Interviewer: How does a nanobody grip a largely helical surface where acidic, basic and greasy side chains sit close together? That is the problem on this post-transcriptional regulator from Paenibacillaceae.

The target: MKTIGQMMTELTDEQIEAAFHENEEWRKTGVLQEGILRSTYDRFCEINGGVTYMIHLITEPLLYEMVKRYRARLLK

The starting nanobody: EVQLVESGGGLVQAGESLRLSCAASGSISRYSTLGWYRQPPGKQREGVAAISSDGMADYAESVKGRFAISKANAKNTVYLQMNSLRPEDTAVYYCKVRSARSAYWGQGTQVTVSS

In silico complex, binder last:
Amino acid sequence: MKTIGQMMTELTDEQIEAAFHENEEWRKTGVLQEGILRSTYDRFCEINGGVTYMIHLITEPLLYEMVKRYRARLLK
Amino acid sequence: EVQLVESGGGLVQAGESLRLSCAASGSISRYSTLGWYRQPPGKQREGVAAISSDGMADYAESVKGRFAISKANAKNTVYLQMNSLRPEDTAVYYCKVRSARSAYWGQGTQVTVSS
């Protein structure tokens, strides 16, 4: 079964940056706009039998992927 | 409301390819996620592939690398290219479109893969 974390690894750096901006707007307004985060969550649900998961659980996998990419840059 | 009609199913030998089409009666660009599901004989319906409006696609592990979902907004059509078919891919295949508030399903097309 594909995880949200695995799906985050498939995003480009530009898409990750956009997703982070979307997450920041979400935290400020309480509304998740259409965009990379919303679409990634929707695809996850569809390929996992259409089961609806709590959408805010997507934030940890996003942030973890960002930290991994940042660490990779620092350790070079 | 949109109506969806699948086509392209049939009987093929293992290792062959099929391309499924899903024709919509209205614009598919208004739906955020388009997908394909399948129901194998005697089993529950399962998700196969999904594509978002931005073109990002994801697949169930059982079909990854063999199947490809795509869409043509100008033709209001969703496609599923199925390569290297196996007997366990035998199922009725359904297309689905969804937005935040609604989802619509096709009636299905039979795909049978013999060994």

Designer: It has to match the charges while covering the hydrocarbon between them. Every structure here is computed, and each effect on binding comes from a calculated interface score rather than an experiment. Numbering runs sequentially along each chain, not by an antibody scheme. Mutations are always in the binder, each compared with the best design so far, the baseline.

Interviewer: What does methionine 56 to asparagine do in CDR2?

Designer: Predicted binding is essentially unchanged, so the baseline stays. Methionine lies against the target's Leu11 and Arg43. The shorter asparagine keeps only Arg43, while binder Asp54 picks up target Ile36, perhaps compensating.

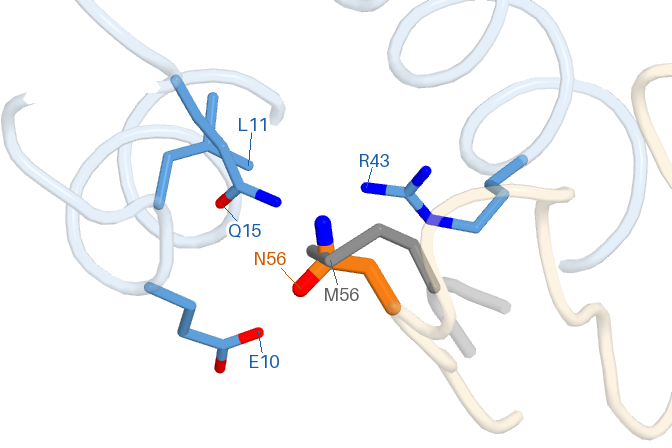
Methionine 56 to asparagine near Leu11 and Arg43, with the old side chain gray, the new one orange and target residues blue. These views use one predicted model apiece and draw its polar contacts as dashes; only those that persist from model to model count as bonds in the text.

Interviewer: And threonine 33 to isoleucine in CDR1, with aspartate 58 to glutamate in CDR2?

Designer: The score is about level, and neither is kept. Ile33 rests on the target's Asp42, Arg43 and Glu46, more contact than threonine makes. Glu58 retains the salt bridge to target Lys2 but loses the one to Arg43, so gains and losses may cancel.

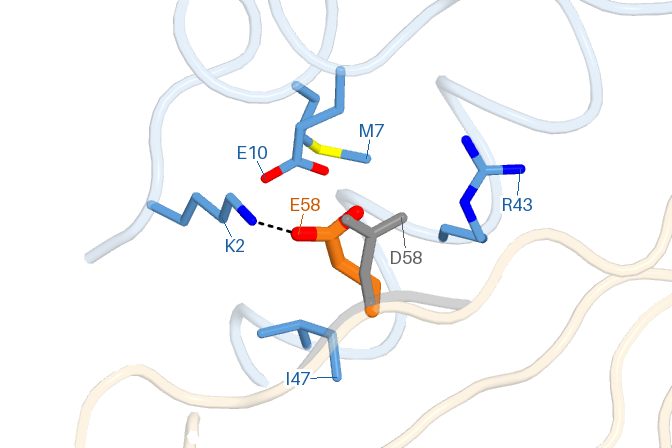
Aspartate 58 to glutamate beside target Lys2, Glu10 and Arg43.

Interviewer: What about aspartate 58 to serine with tyrosine 59 to leucine?

Designer: Predicted binding is improved, and this becomes the baseline. Ser58 gives up both salt bridges, but hydrogen-bonds to target Arg43 and removes a negative charge near target Glu10. The Leu59 backbone hydrogen-bonds to Lys2, which also pairs with binder Glu61, and binder Asp54 bonds to target Ser39. Neither mutation can be credited alone.

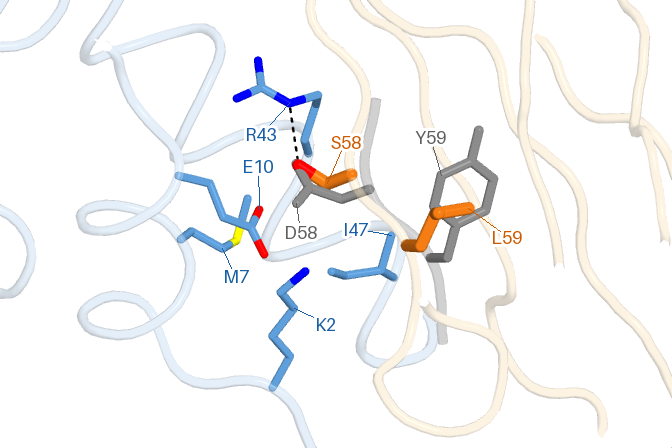
Aspartate 58 to serine and tyrosine 59 to leucine, with target Lys2, Glu10 and Arg43.

Interviewer: Serine 32 to glutamate, in CDR1?

Designer: It is superior by the score and is carried forward. Serine only grazes target Asp42, and glutamate sits near both Asp42 and Glu34, so its own contacts don't explain the gain. The benefit may be indirect, as binder Thr33 settles against Asp42 and Ala50 against Glu46.

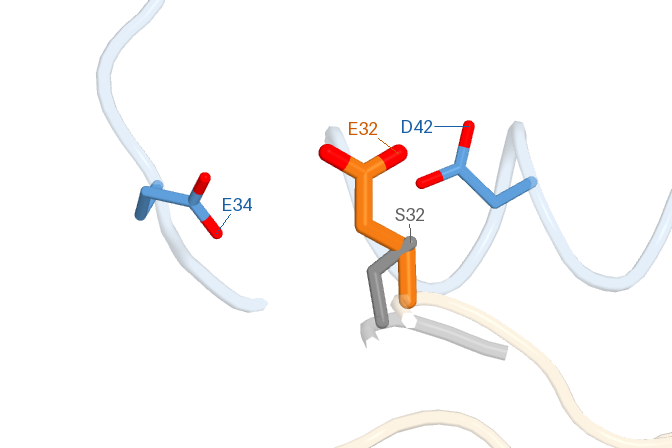
Serine 32 to glutamate near target Glu34 and Asp42.

Interviewer: How does arginine 98 to lysine fare in CDR3?

Designer: Predicted binding is greatly reduced. Arginine forms salt bridges with the target's Asp42 and Glu46, whereas lysine hardly reaches either, and binder Thr33 loses its packing on both. Charge alone seems insufficient without arginine's length and broad guanidinium group.

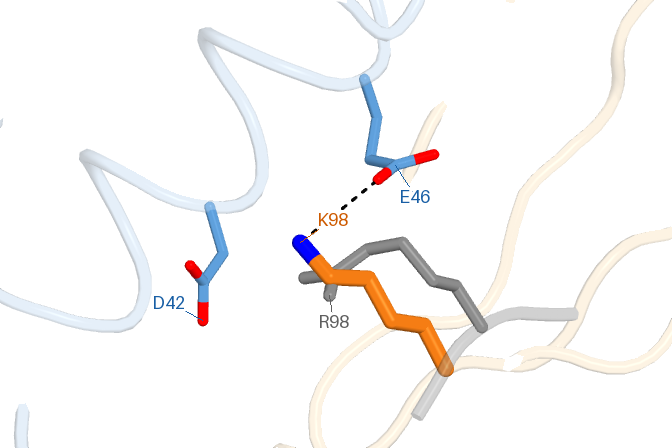
Arginine 98 to lysine facing target Asp42 and Glu46.

Interviewer: Glutamate 32 to aspartate, together with leucine 59 to tryptophan?

Designer: That variant is inferior by the score. Asp32 is clear of target Asp42 but still near Glu34, and Trp59 loses the backbone hydrogen bond to Lys2. That loss could be the cost, though the mutations aren't separated.

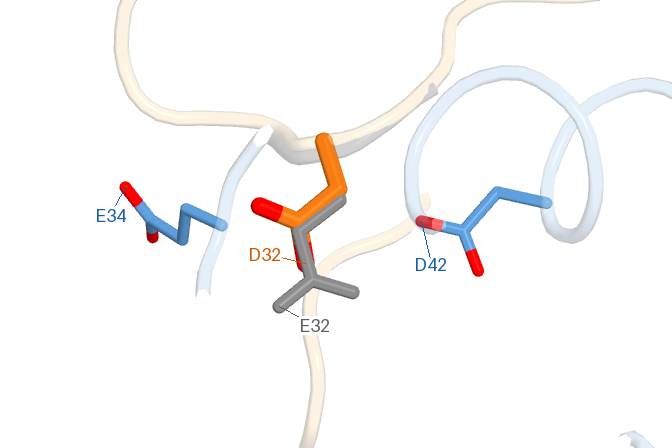
Glutamate 32 to aspartate near target Glu34 and Asp42.

Interviewer: What happens with serine 52 to glycine, in CDR2?

Designer: Predicted binding is sharply reduced. Serine both hydrogen-bonds to target Arg43 and nestles against it, while glycine scarcely meets it. The small hydroxyl side chain probably helps hold that arginine in place.

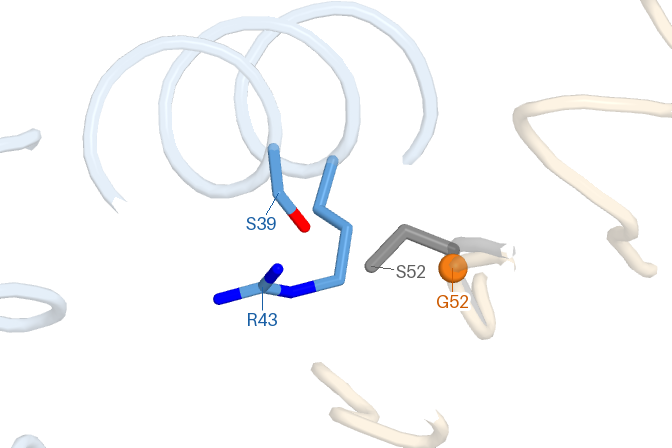
Serine 52 to glycine beside target Ser39 and Arg43.

Interviewer: And aspartate 54 to phenylalanine, in the same loop?

Designer: It is far inferior by the score, with no dependable binding arrangement to inspect. Aspartate hydrogen-bonds to target Ser39, which a phenyl ring cannot do in its place.

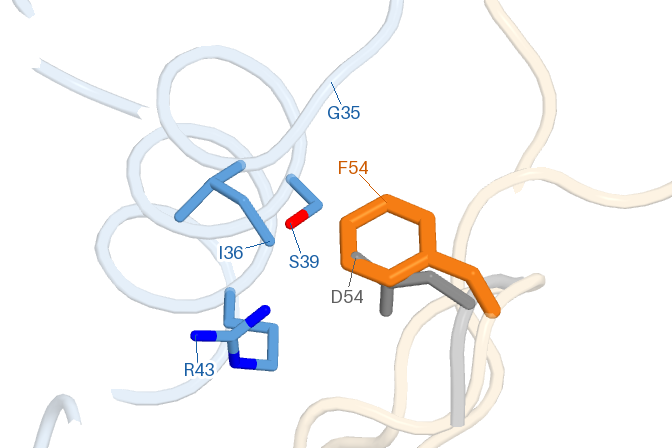
Aspartate 54 to phenylalanine, overlaid on the earlier pose near target Ile36 and Ser39.

Interviewer: Leucine 59 to glycine with arginine 98 to tyrosine?

Designer: Predicted binding is heavily reduced, and the docking is uncertain. Tyrosine cannot form arginine's salt bridges to target Asp42 and Glu46, and glycine may loosen the backbone that bonds to Lys2. Either could be responsible.

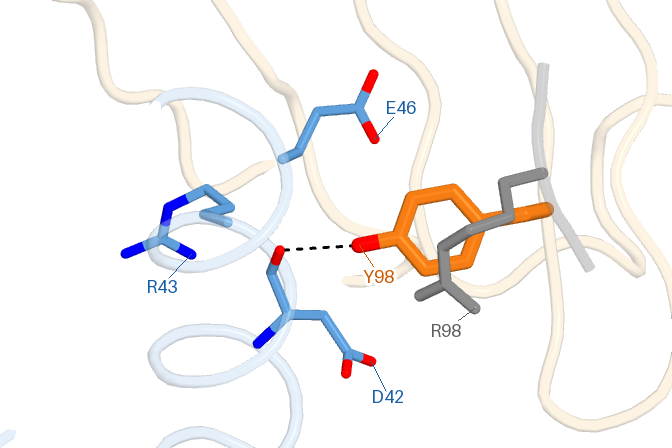
Arginine 98 to tyrosine with target Asp42, Arg43 and Glu46.

Interviewer: What about aspartate 54 to glutamine?

Designer: This is much inferior by the score and yields no reliable complex. Glutamine can hydrogen-bond, but it is longer and neutral, suggesting that the spot beside target Ser39 needs aspartate's short reach, its charge, or both.

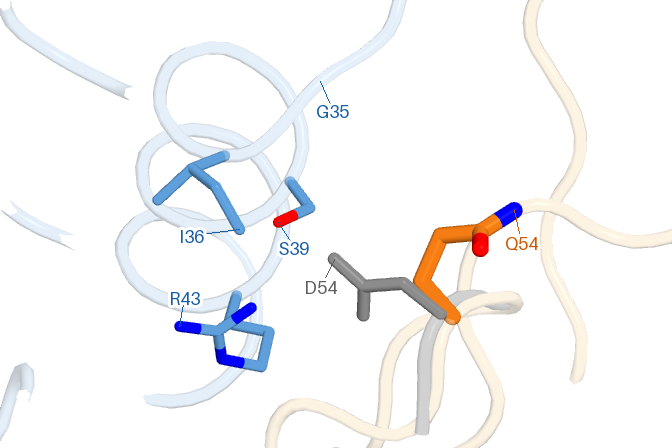
Aspartate 54 to glutamine, overlaid on the earlier pose near target Ser39 and Arg43.

Interviewer: Methionine 56 to asparagine, paired with serine 58 to aspartate?

Designer: Predicted binding is strongly reduced, and the placement is doubtful. The variant gives up methionine, now lying on target Ile36 and Arg43, and replaces serine's hydroxyl with an acid that may again sit near Glu10. Their shares are unclear.

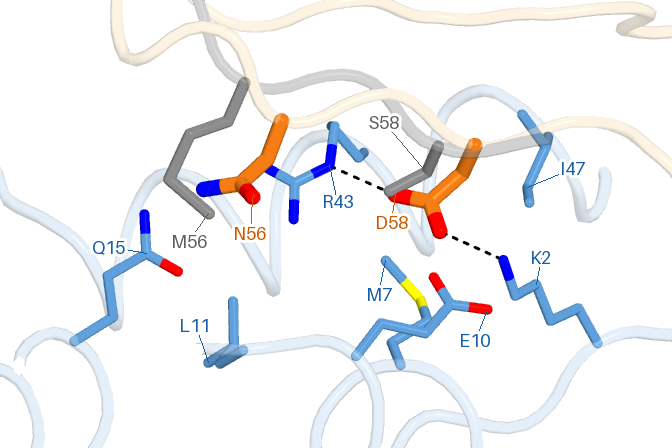
Methionine 56 to asparagine and serine 58 to aspartate, with target Glu10, Leu11 and Arg43.

Interviewer: How about alanine 50 to glutamate, in CDR2?

Designer: By the score it is far inferior, without a credible pose. Alanine tucks against the target's Arg43 and Glu46, so glutamate would probably bury a negative charge next to another.

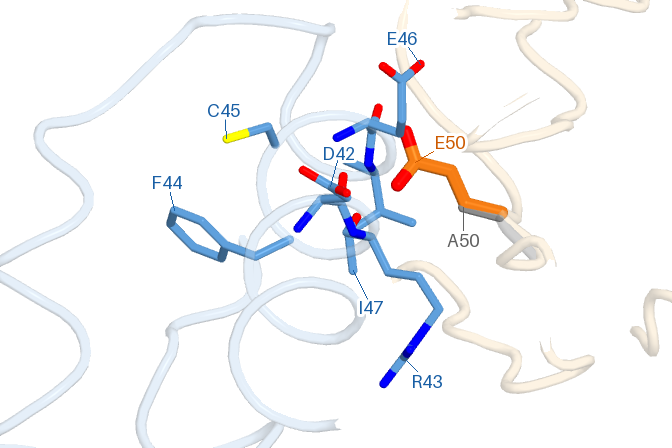
Alanine 50 to glutamate, overlaid on the earlier pose near target Arg43, Glu46 and Ile47.

Interviewer: Alanine 50 to isoleucine with leucine 59 to phenylalanine?

Designer: Predicted binding is improved, giving a new baseline. Ile50 keeps the contacts with target Arg43 and Glu46 and extends to Ile47, while Phe59 preserves the backbone bond to Lys2. Binder Arg98 drops its bridge to Asp42 but packs against Glu46. Fuller nonpolar packing is a plausible cause, though neither mutation is tested alone.

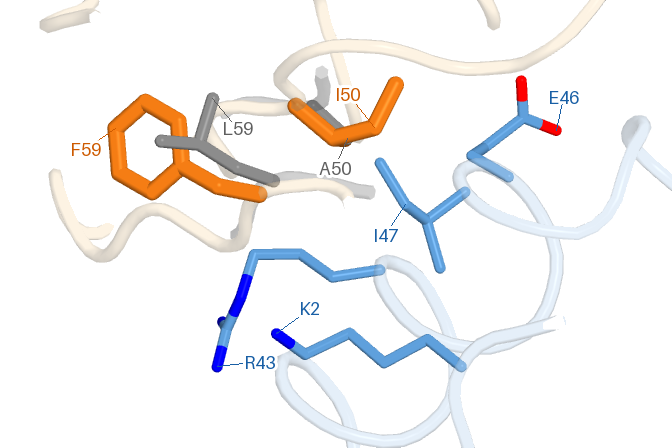
Alanine 50 to isoleucine and leucine 59 to phenylalanine, with target Lys2, Arg43, Glu46 and Ile47.

Interviewer: Serine 52 to asparagine plus methionine 56 to asparagine?

Designer: The pair is markedly inferior by the score, and no trustworthy arrangement emerges. Both original residues touch target Arg43, so the variant may disturb two of its supports at once.

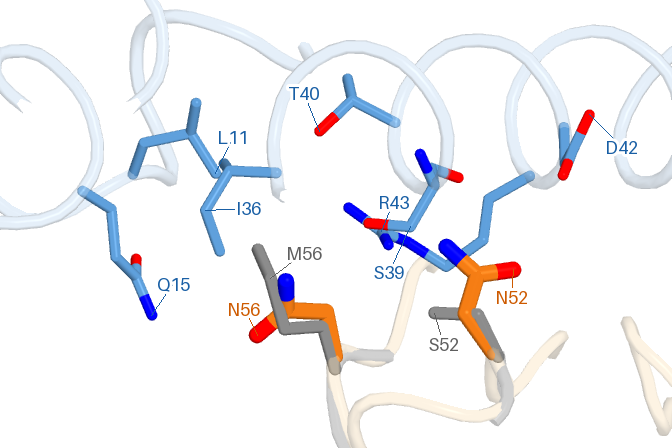
Serine 52 and methionine 56 to asparagine, overlaid on the earlier pose near target Ile36 and Arg43.

Interviewer: And serine 52 to methionine with aspartate 54 to tyrosine?

Designer: Predicted binding is again greatly reduced, with the pose unresolved. Bulky side chains replace two small ones that hydrogen-bond to target Arg43 and Ser39, so both crowding and lost bonds are possible.

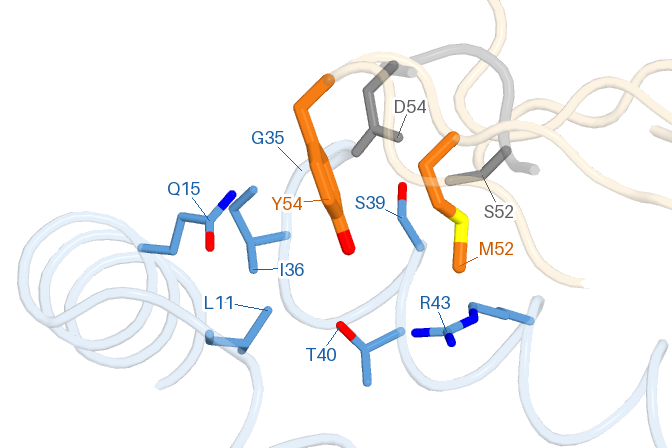
Serine 52 to methionine and aspartate 54 to tyrosine, with target Ser39 and Arg43.

Interviewer: Serine 52 to lysine with arginine 98 to lysine?

Designer: That is far inferior by the score and lacks a convincing fit. Lys52 would put a positive charge beside target Arg43, and Lys98 removes the arginine paired with Glu46, a mutation already costly alone.

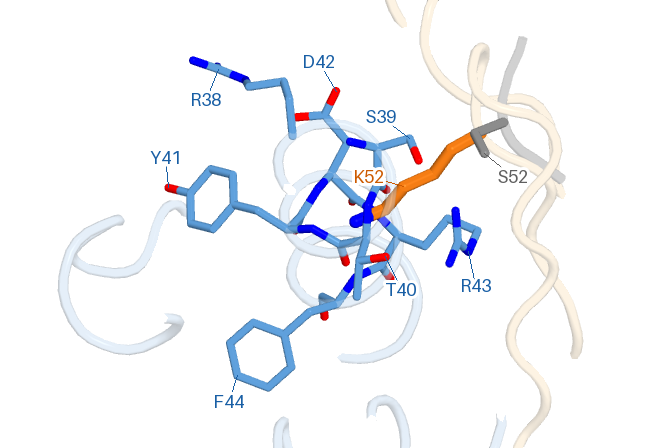
Serine 52 to lysine, overlaid on the earlier pose near target Ser39, Asp42 and Arg43.

Interviewer: What comes of threonine 33 to isoleucine with isoleucine 50 to leucine?

Designer: Predicted binding is severely reduced, and the contacts don't explain it. Leu50 touches the same target residues as isoleucine, and Ile33 adds Arg43 to threonine's Asp42 and Glu46. More contacts need not mean a better fit.

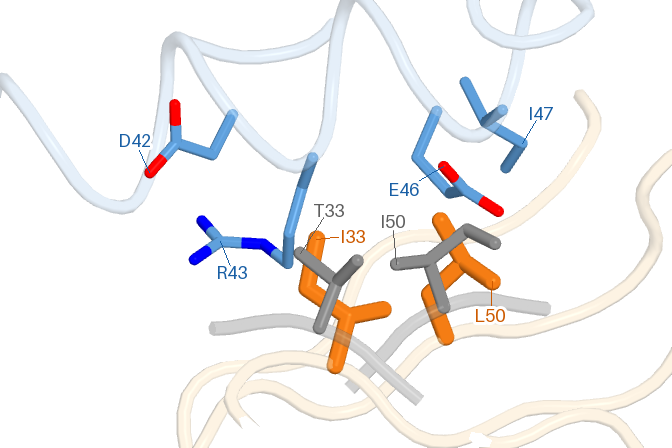
Threonine 33 to isoleucine and isoleucine 50 to leucine, with target Asp42, Arg43, Glu46 and Ile47.

Interviewer: Arginine 98 to tyrosine by itself?

Designer: It is much inferior by the score, with no settled docking. Losing the salt bridge to target Glu46 is the likely reason, and this mutation could account for the earlier result with Gly59.

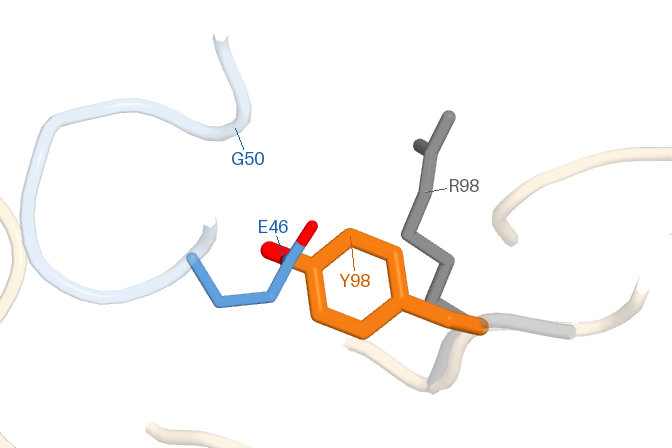
Arginine 98 to tyrosine, overlaid on the earlier pose near target Glu46 and Gly50.

Interviewer: And methionine 56 to asparagine alone, on this baseline?

Designer: Predicted binding is greatly reduced, and the pose is uncertain. The mutation is neutral in the starting design, but here methionine covers target Ile36 and Arg43. Its importance apparently depends on the surrounding interface.

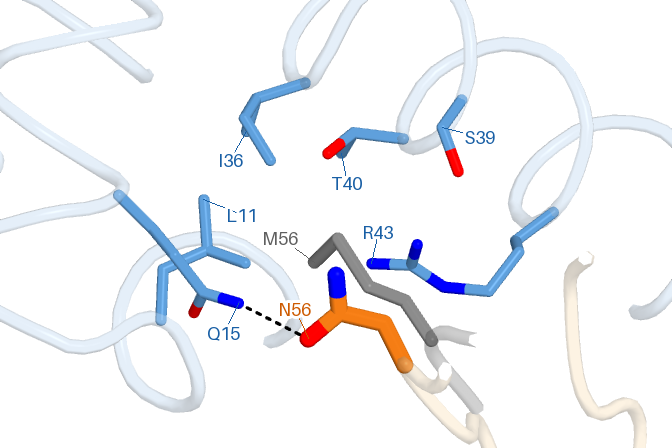
Methionine 56 to asparagine, with target Leu11, Ile36 and Arg43.

Interviewer: Which design comes out best?

Designer: The one carrying Glu32, Ile50, Ser58 and Phe59. It is far superior to the start by the score, though its predicted interface is only moderately confident.

Its sequence: EVQLVESGGGLVQAGESLRLSCAASGSISRYETLGWYRQPPGKQREGVAIISSDGMASFAESVKGRFAISKANAKNTVYLQMNSLRPEDTAVYYCKVRSARSAYWGQGTQVTVSS

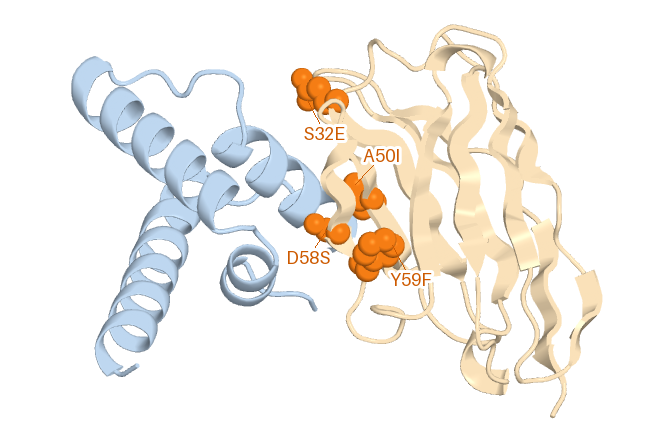
The final complex, with the target pale blue, the binder pale orange and side chains that differ from the start as orange spheres.

Interviewer: So what does this target want from a binder?

Designer: The predictions favor surrounding the target's Arg43 and Glu46. Around Arg43, that means small hydroxyls at binder positions 52 and 58, methionine at 56, and isoleucine at 50 reaching Ile47. Glu46 takes salt bridges from binder Arg98 and Lys96, hydrogen bonds from Tyr37, and packing from Thr33. At the edges, they favor Asp54 against target Ser39, a backbone at 59 that reaches Lys2, and Glu32, for unclear reasons.

They disfavor an acid at 50, glycine at 52, larger residues at 54, and lysine or tyrosine at 98. Larger residues at 52 also fare poorly, though only in paired mutations. Even a swap tolerated early, such as asparagine at 56, is best avoided in the refined interface.